# Reading substitutions in a minibinder interface

The target is a DUF4359 domain-containing protein from Cyanophyceae.

Target sequence: MSWQGSVLSAGLATLIGGTGVWLTEALIAPQASQAYTSRLDLFLARESGETYDTLLRRAEMAARAGAQRSFDQDLLITNVSVTVVVEGDGVTVPILALRVDRDEWRARPETTYWATYYRTAEMLLNLPASSLGL

Starting binder sequence: SIAEEIARALGAKDPEIREEFAREYAKIEGDPEMADMIARAARIKLSQKLADASGMSEEEADDLGDRMLSALIAQSKNPDDLEGFKAVYDQ

A model of the two together, with the target as the first chain:
Amino acid sequence: MSWQGSVLSAGLATLIGGTGVWLTEALIAPQASQAYTSRLDLFLARESGETYDTLLRRAEMAARAGAQRSFDQDLLITNVSVTVVVEGDGVTVPILALRVDRDEWRARPETTYWATYYRTAEMLLNLPASSLGL
Amino acid sequence: SIAEEIARALGAKDPEIREEFAREYAKIEGDPEMADMIARAARIKLSQKLADASGMSEEEADDLGDRMLSALIAQSKNPDDLEGFKAVYDQ
Repeated sequence: MSWQGSVLSAGLATLIGGTGVWLTEALIAPQASQAYTSRLDLFLARESGETYDTLLRRAEMAARAGAQRSFDQDLLITNVSVTVVVEGDGVTVPILALRVDRDEWRARPETTYWATYYRTAEMLLNLPASSLGL
Repeated sequence: SIAEEIARALGAKDPEIREEFAREYAKIEGDPEMADMIARAARIKLSQKLADASGMSEEEADDLGDRMLSALIAQSKNPDDLEGFKAVYDQ
């Protein structure tokens, strides 16, 4: 098995920071063939008196930052799975999940476009408001 | 459905809100990790609601909450449709 062999041949595009730009093309293309998912669980504490809408915006920003950081820190990952979990009122409940590949995220780096929202969590966290909605 | 009855027990007095909760829960049953967390959160919220309403200890409220959830599951016509809540109960 010649894992390192393909990396060595792929390094021809750029090997020098200032002049070797065209030598890294093979490093970029062959390494992108490896599917690698980074999983990240982010925990947010619900603040006292915080509306669900404010909490959700915090969750969206945290997921965006987590996805961007993951892609920036590791060139080998091709996919990111970010789950944002809220801790509040003695419960732990998922509020959204952001699952994207690198090309999708580059094209549109927006949590709101890609995320799955768990509205049952909204309802559980906001049930006092439902009680008032008699 | 059992999800509607759980929402009702948690204080959702508007039947439209209860139906919405049931519809949204059904969407996540294909993601068992998330469904399990939501079901556990619902059980804990029920216990908190009972403790707040009655002034009983957390331990007493947890026990009563478990018994109420178990009774709701037993009365459900389609308990398999609510596997997440049933799994929390059956533990």

All structures and binding effects described here are predicted by computation, not measured.

## Candidate 1

Binder Lys45 forms a salt bridge with target Asp89 and touches Val91, while binder Gln48 hydrogen-bonds to the Asp89 backbone. What does Lys45→Asn + Gln48→Lys do?

Result: It scores below the starting design, which remains the baseline. No reliable pose emerges, perhaps because both links to Asp89 are disturbed.

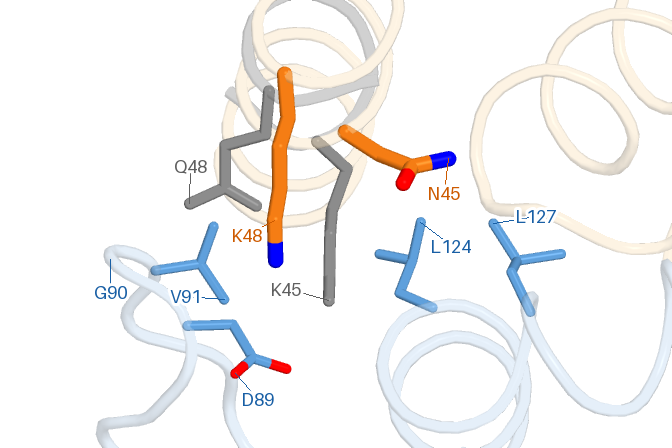
Lys45→Asn + Gln48→Lys near target Asp89 and Val91, with old side chains gray, new ones orange and target residues blue. Throughout, dashed lines are the polar contacts of just the one model drawn; the text counts only contacts that most of the models share.

## Candidate 2

Binder Met34 rests on target Thr83, Pro94 and Tyr118, and binder Met37 on Val85 and Pro94. How does Met34→Phe + Met37→Leu fare?

Result: Computed binding goes down, and the binder's placement becomes uncertain. The replacements are hydrophobic but may fit less readily than flexible methionines.

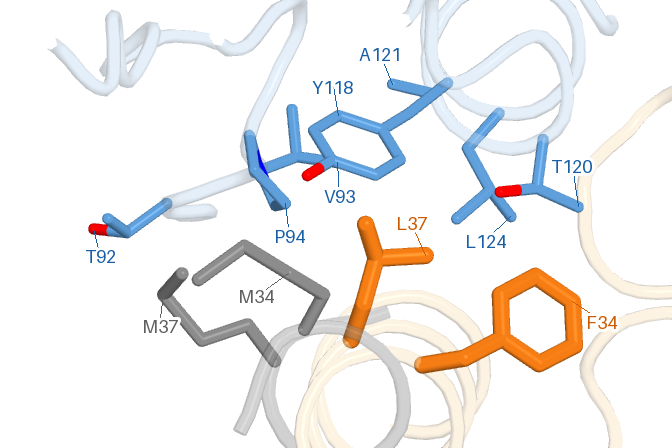
Met34→Phe + Met37→Leu beside target Pro94 and Tyr118.

## Candidate 3

Binder Glu24 forms a salt bridge with target Arg119. What follows from Glu24→Lys?

Result: The candidate comes out behind in the prediction, without a dependable pose. Lysine probably turns attraction to Arg119 into repulsion.

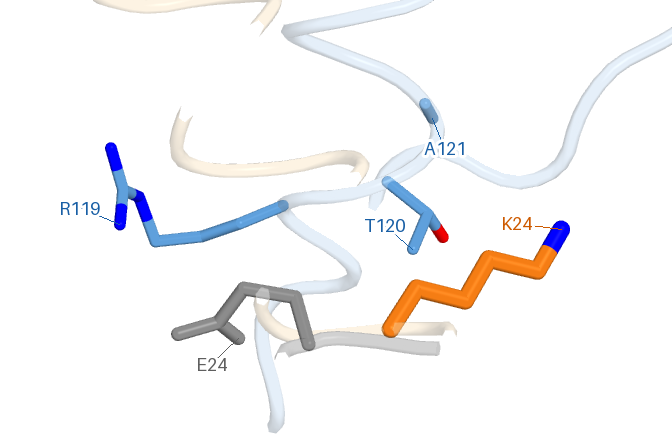
Glu24→Lys with target Arg119 and Thr120.

## Candidate 4

Binder Ile28 lies against target Tyr118. Does Ile28→Leu matter?

Result: It is expected to help and enters the baseline. Leu28 touches the same tyrosine, so the contacts offer no explanation, though its different branching may suit the ring.

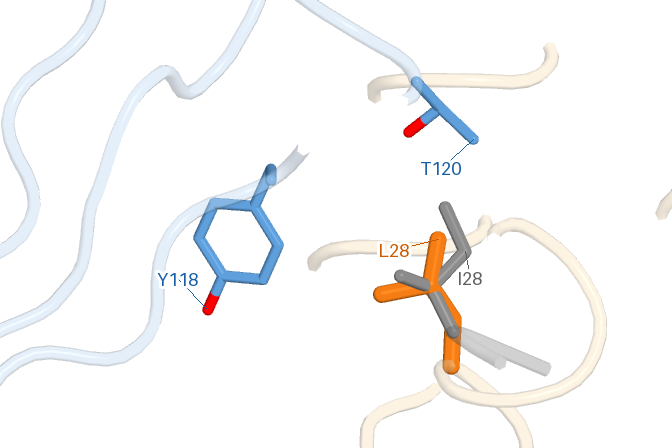
Ile28→Leu next to target Tyr118.

## Candidate 5

Binder Glu24 now touches target Arg119 without a salt bridge. What is the effect of Glu24→Asp?

Result: It is inferior by the score and is dropped. Asp24 contacts target Tyr118, Arg119 and Thr120, hydrogen-bonding to the backbone of the latter two, while binder Ile38 loses target Ala121. The new bonds may come at a cost in packing.

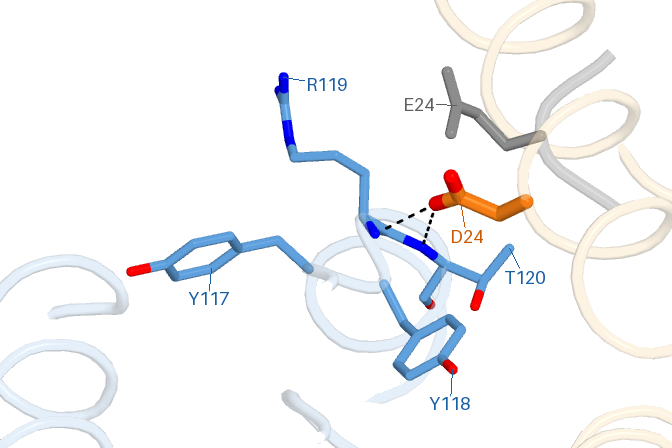
Glu24→Asp alongside target Tyr118, Arg119 and Thr120.

## Candidate 6

Binder Met34 still meets target Thr83, Pro94 and Tyr118. What happens with Met34→Lys?

Result: It is expected to hurt, and no clear pose is found. In this setting, lysine may bring an unpaired charge into a largely nonpolar patch.

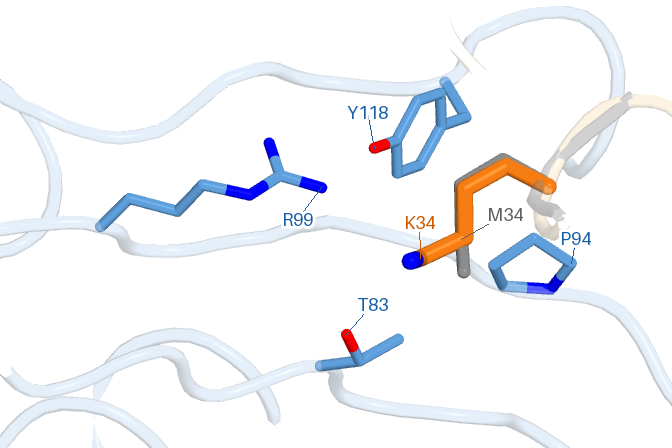
Met34→Lys among target Thr83, Pro94, Arg99 and Tyr118.

## Candidate 7

Binder Ile38 contacts target Pro94, Thr120, Ala121 and Leu124, with binder Glu24 and Met34 placed as before. How does Glu24→Asp + Met34→Lys + Ile38→Leu compare?

Result: It comes out ahead in the prediction and becomes the baseline. The pose shifts: Lys34 forms a salt bridge with target Asp41 and touches Thr83 and Val85, while Leu38 retains only Thr120. Asp24 hydrogen-bonds to the target backbone at Arg119 and Thr120, and to the Thr120 side chain. Target Met123 gains binder Glu16 and Ile17 but loses Phe21, and binder Glu20 gives up its salt bridge to Arg119.

Two of these substitutions score below the baseline alone, so the shift plausibly gives them better partners. Leu38 may permit that shift, but it is not tested separately.

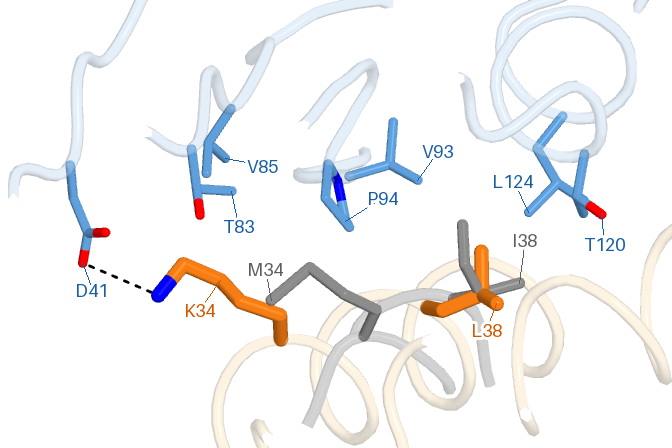
Met34→Lys + Ile38→Leu with target Asp41, Thr83, Val85 and Thr120.

## Candidate 8

Binder Phe21 leans on target Thr120 and hydrogen-bonds to it through its own backbone. What does Phe21→Arg do?

Result: Computed binding goes down sharply, leaving no trustworthy pose. A flexible, charged side chain probably cannot reproduce the ring's packing.

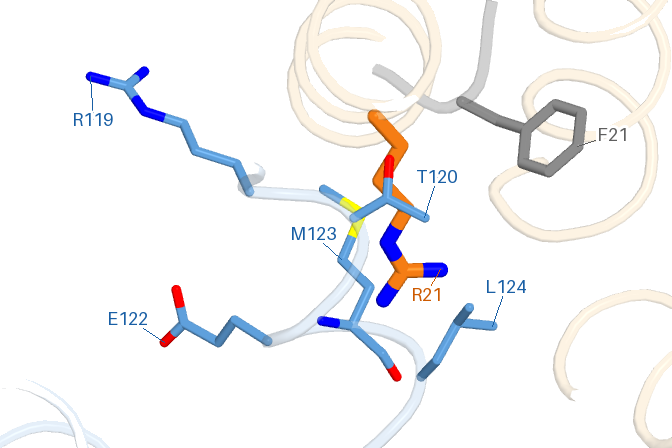
Phe21→Arg near target Thr120, Met123 and Leu124.

## Candidate 9

On the binder, Arg23 has no lasting target contact, Lys34 pairs with target Asp41, and Leu38 meets target Thr120. What about Arg23→Tyr + Lys34→His + Leu38→Ser?

Result: It scores far below the baseline, with the pose unresolved. Losing the salt bridge and hydrophobic bulk could explain this, though the effects cannot be separated.

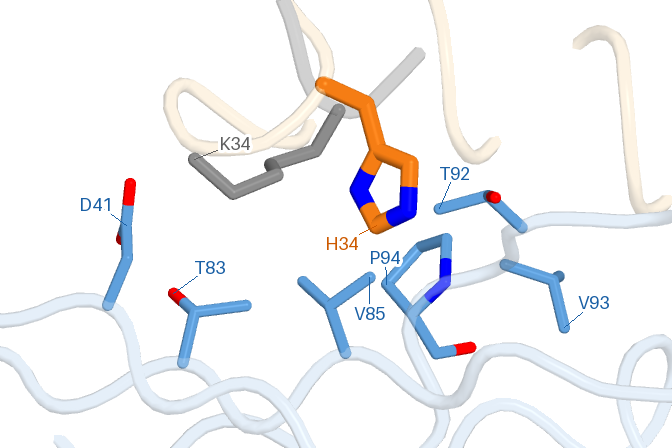
Lys34→His beside target Asp41, Thr83 and Val85.

## Candidate 10

Binder Ala41 sits against target Val91, while binder Arg23 lacks a regular partner. How does Arg23→Tyr + Ala41→Val fare?

Result: It falls far behind in the prediction and cannot be placed reliably. Valine may crowd a tight spot, but Tyr23, shared with the previous candidate, could also be responsible.

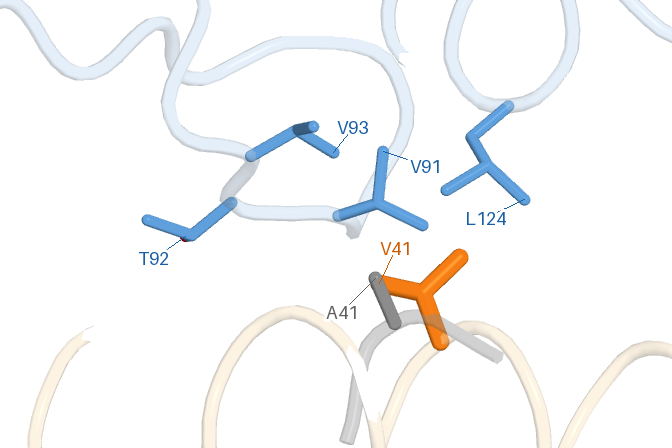
Ala41→Val next to target Val91 and Val93.

## Candidate 11

Binder Asp24 bonds to target Arg119 and Thr120, binder Leu28 touches Tyr118, and binder Met37 covers Phe43, Val85 and Pro94. What comes of Asp24→Trp + Leu28→Ile + Met37→Leu?

Result: The combination is far inferior by the score, with no settled pose. Tryptophan likely disrupts the aspartate's hydrogen bonds, and Ile28 reverses an earlier gain.

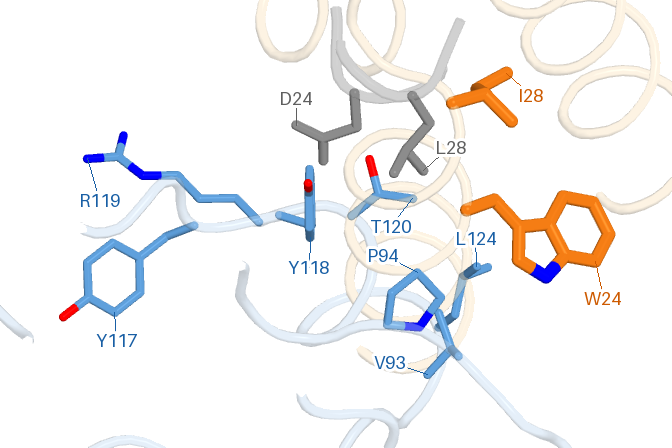
Asp24→Trp + Leu28→Ile with target Tyr118, Arg119 and Thr120.

## Candidate 12

Binder Glu20 contacts target Arg119, Thr120 and Met123, and binder Met37 covers Phe43, Val85 and Pro94. Binder Lys45 links target Asp89 and Leu124. What does Glu20→Asp + Met37→Gln + Lys45→Thr change?

Result: Computed binding goes down steeply. Asp20 forms a salt bridge with Arg119, but Gln37 touches only target Thr92, and Thr45 only target Leu127. Losing hydrophobic contacts and the Asp89 pairing probably outweighs the new bridge.

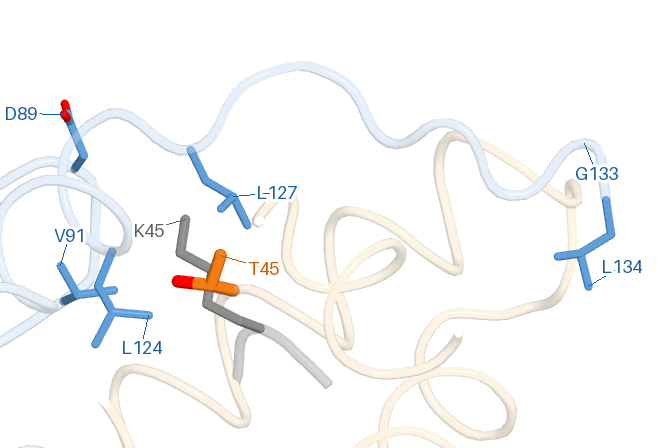
Lys45→Thr among target Asp89, Leu124 and Leu127.

## Candidate 13

Binder Lys34 and Lys45 pair with target Asp41 and Asp89 respectively, and binder Leu38 touches Thr120. How does Lys34→Glu + Leu38→Ile + Lys45→Leu compare?

Result: It is expected to hurt greatly, and the pose is undetermined. Neither salt bridge can survive, and Glu34 may repel Asp41.

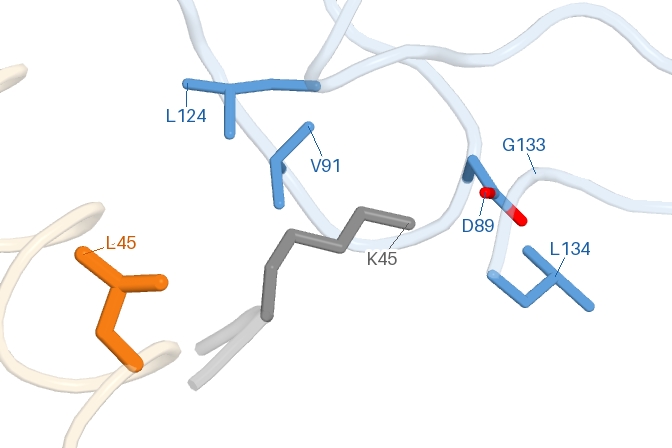
Lys45→Leu near target Asp89, Val91 and Leu124.

## Candidate 14

Asp14 and Ala22, in the binder's second helix, make no persistent target contact. Does Asp14→Leu + Ala22→Val make a difference?

Result: It scores above the baseline, and both substitutions are kept. Neither new residue engages the target, so the contacts do not explain the gain.

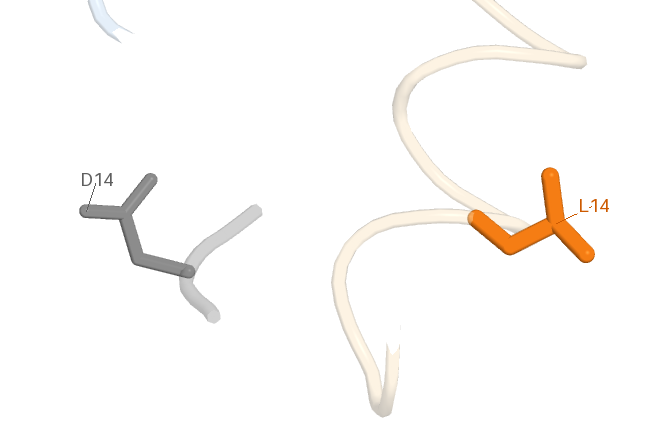
Asp14→Leu, with no target residue close enough to draw.

## Candidate 15

Binder Phe21 rests on target Thr120, binder Ala41 on Val91 and Val93, and binder Ile44 on Val91. What follows from Phe21→Asn + Ala41→Trp + Ile44→Val?

Result: The candidate comes out far behind in the prediction, lacking a credible pose. Tryptophan may collide with the target strand, while the smaller replacements may leave gaps.

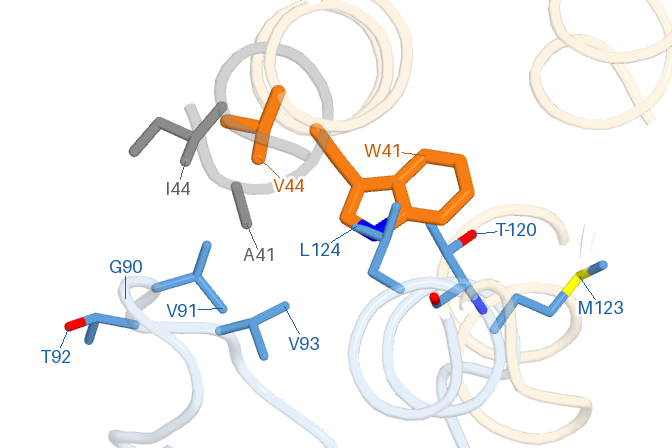
Ala41→Trp + Ile44→Val beside target Val91 and Val93.

## Candidate 16

Binder Ile17 touches target Met123, binder Lys27 touches Thr116 and Tyr118, and binder Glu5 has no consistent target partner. What does Glu5→Lys + Ile17→Leu + Lys27→Glu do?

Result: Computed binding goes up, giving a new baseline. Lys5 stays unengaged and Leu17 keeps Met123. Glu27 retains Thr116, forms a salt bridge with target Arg99 and hydrogen-bonds to Tyr118. These polar links may contribute, but no candidate isolates them.

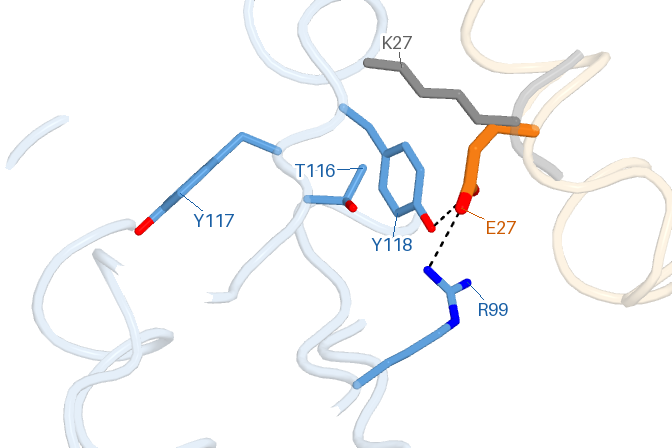
Lys27→Glu with target Arg99, Thr116 and Tyr118.

## Candidate 17

Ser76, in the binder's fourth helix, has no stable target contact. What is the effect of Ser76→Ala?

Result: It scores about level with the baseline and is not adopted. Ala76 likewise stays out of the interface.

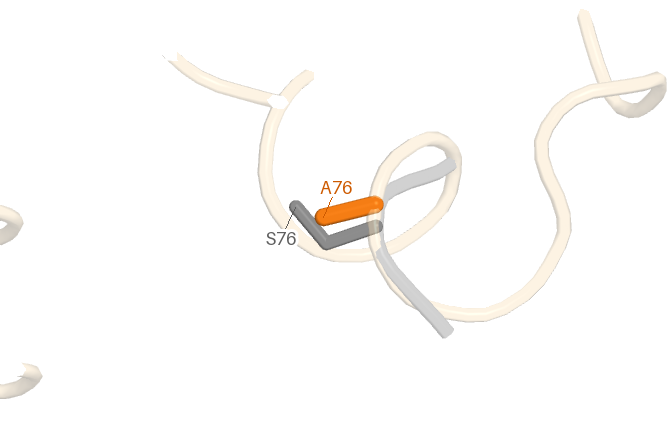
Ser76→Ala, with no target residue in drawing range.

## Candidate 18

Leu82, in the binder's fifth helix, also lacks a lasting target contact. How does Leu82→Glu fare?

Result: It is superior by the score and joins the baseline. Glu82 finds no target partner, and binder Glu27 loses its hydrogen bond to target Tyr118, leaving the gain unexplained.

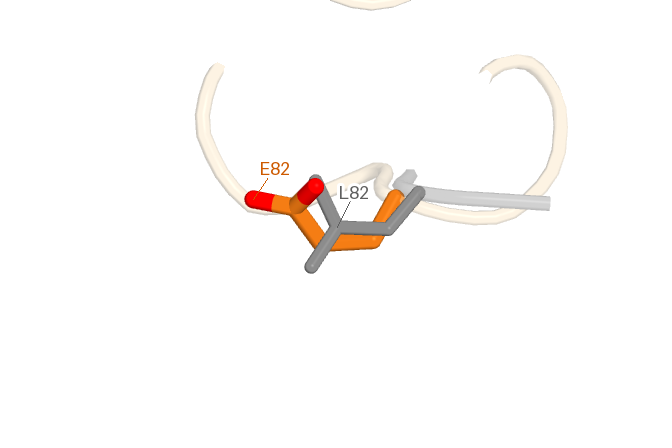
Leu82→Glu, with no target residue near enough to show.

## Candidate 19

Binder Asp24 hydrogen-bonds to target Arg119 and Thr120, and binder Ile44 lies on Val91. What happens with Asp24→Tyr + Ile44→His?

Result: It scores far below the baseline and yields no reliable pose. Tyrosine probably cannot fit the aspartate's site, and histidine may suit Val91 poorly.

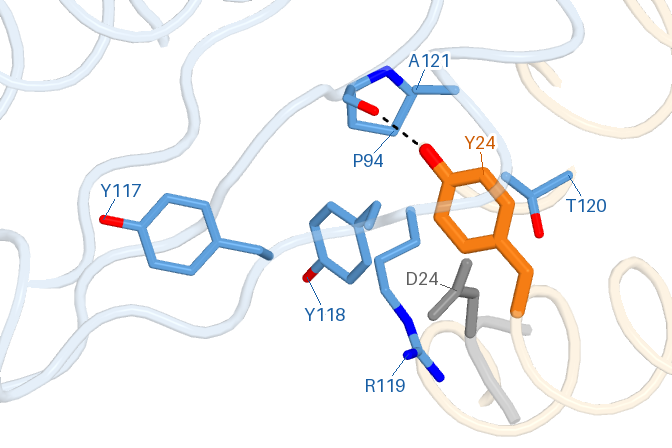
Asp24→Tyr alongside target Tyr118, Arg119 and Thr120.

## What the predictions favor

Candidate 18 is the best design, far ahead of the start in the prediction. It carries Glu5→Lys + Asp14→Leu + Ile17→Leu + Ala22→Val + Glu24→Asp + Lys27→Glu + Ile28→Leu + Met34→Lys + Ile38→Leu + Leu82→Glu.

Final binder sequence: SIAEKIARALGAKLPELREEFVRDYAELEGDPEKADMLARAARIKLSQKLADASGMSEEEADDLGDRMLSALIAQSKNPDDEEGFKAVYDQ

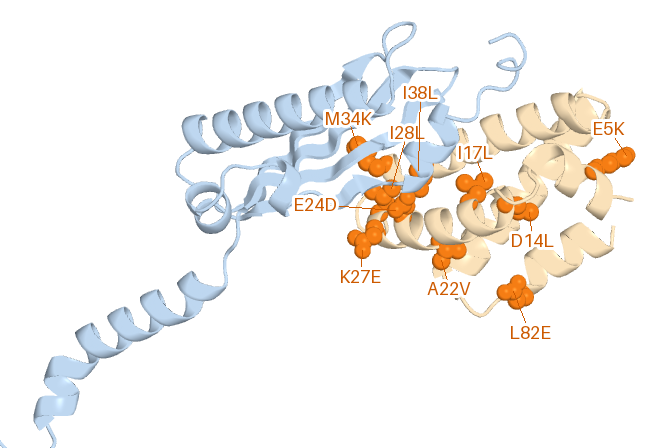
The final complex, with the target pale blue, the binder pale orange and side chains that differ from the start as orange spheres.

The binder's second and third helices carry the modelled interface. On the second, the predictions favor a short carboxylate at 24 for the target backbone at Arg119 and Thr120. Around it, hydrophobic Leu17, Phe21 and Leu28 meet target Met123, Thr120 and Tyr118 respectively, while binder Glu16 and Glu20 pair with Arg119.

On the third helix, they favor Lys34 opposite target Asp41, provided it comes with binder Asp24 and Leu38. Flexible Met37, small Ala41 and aliphatic Ile44 cover the target's hydrophobic strands at Phe43, Val85, Val91, Val93 and Pro94, and binder Lys45 reaches the target's Asp89 backbone and Leu124. Support for these last four binder positions comes only from combined substitutions.

The predictions argue against positive charge at binder positions 21 and 24. Less directly, they disfavor aromatic rings at 24, extra bulk at 41, and replacing Met37 or Lys45.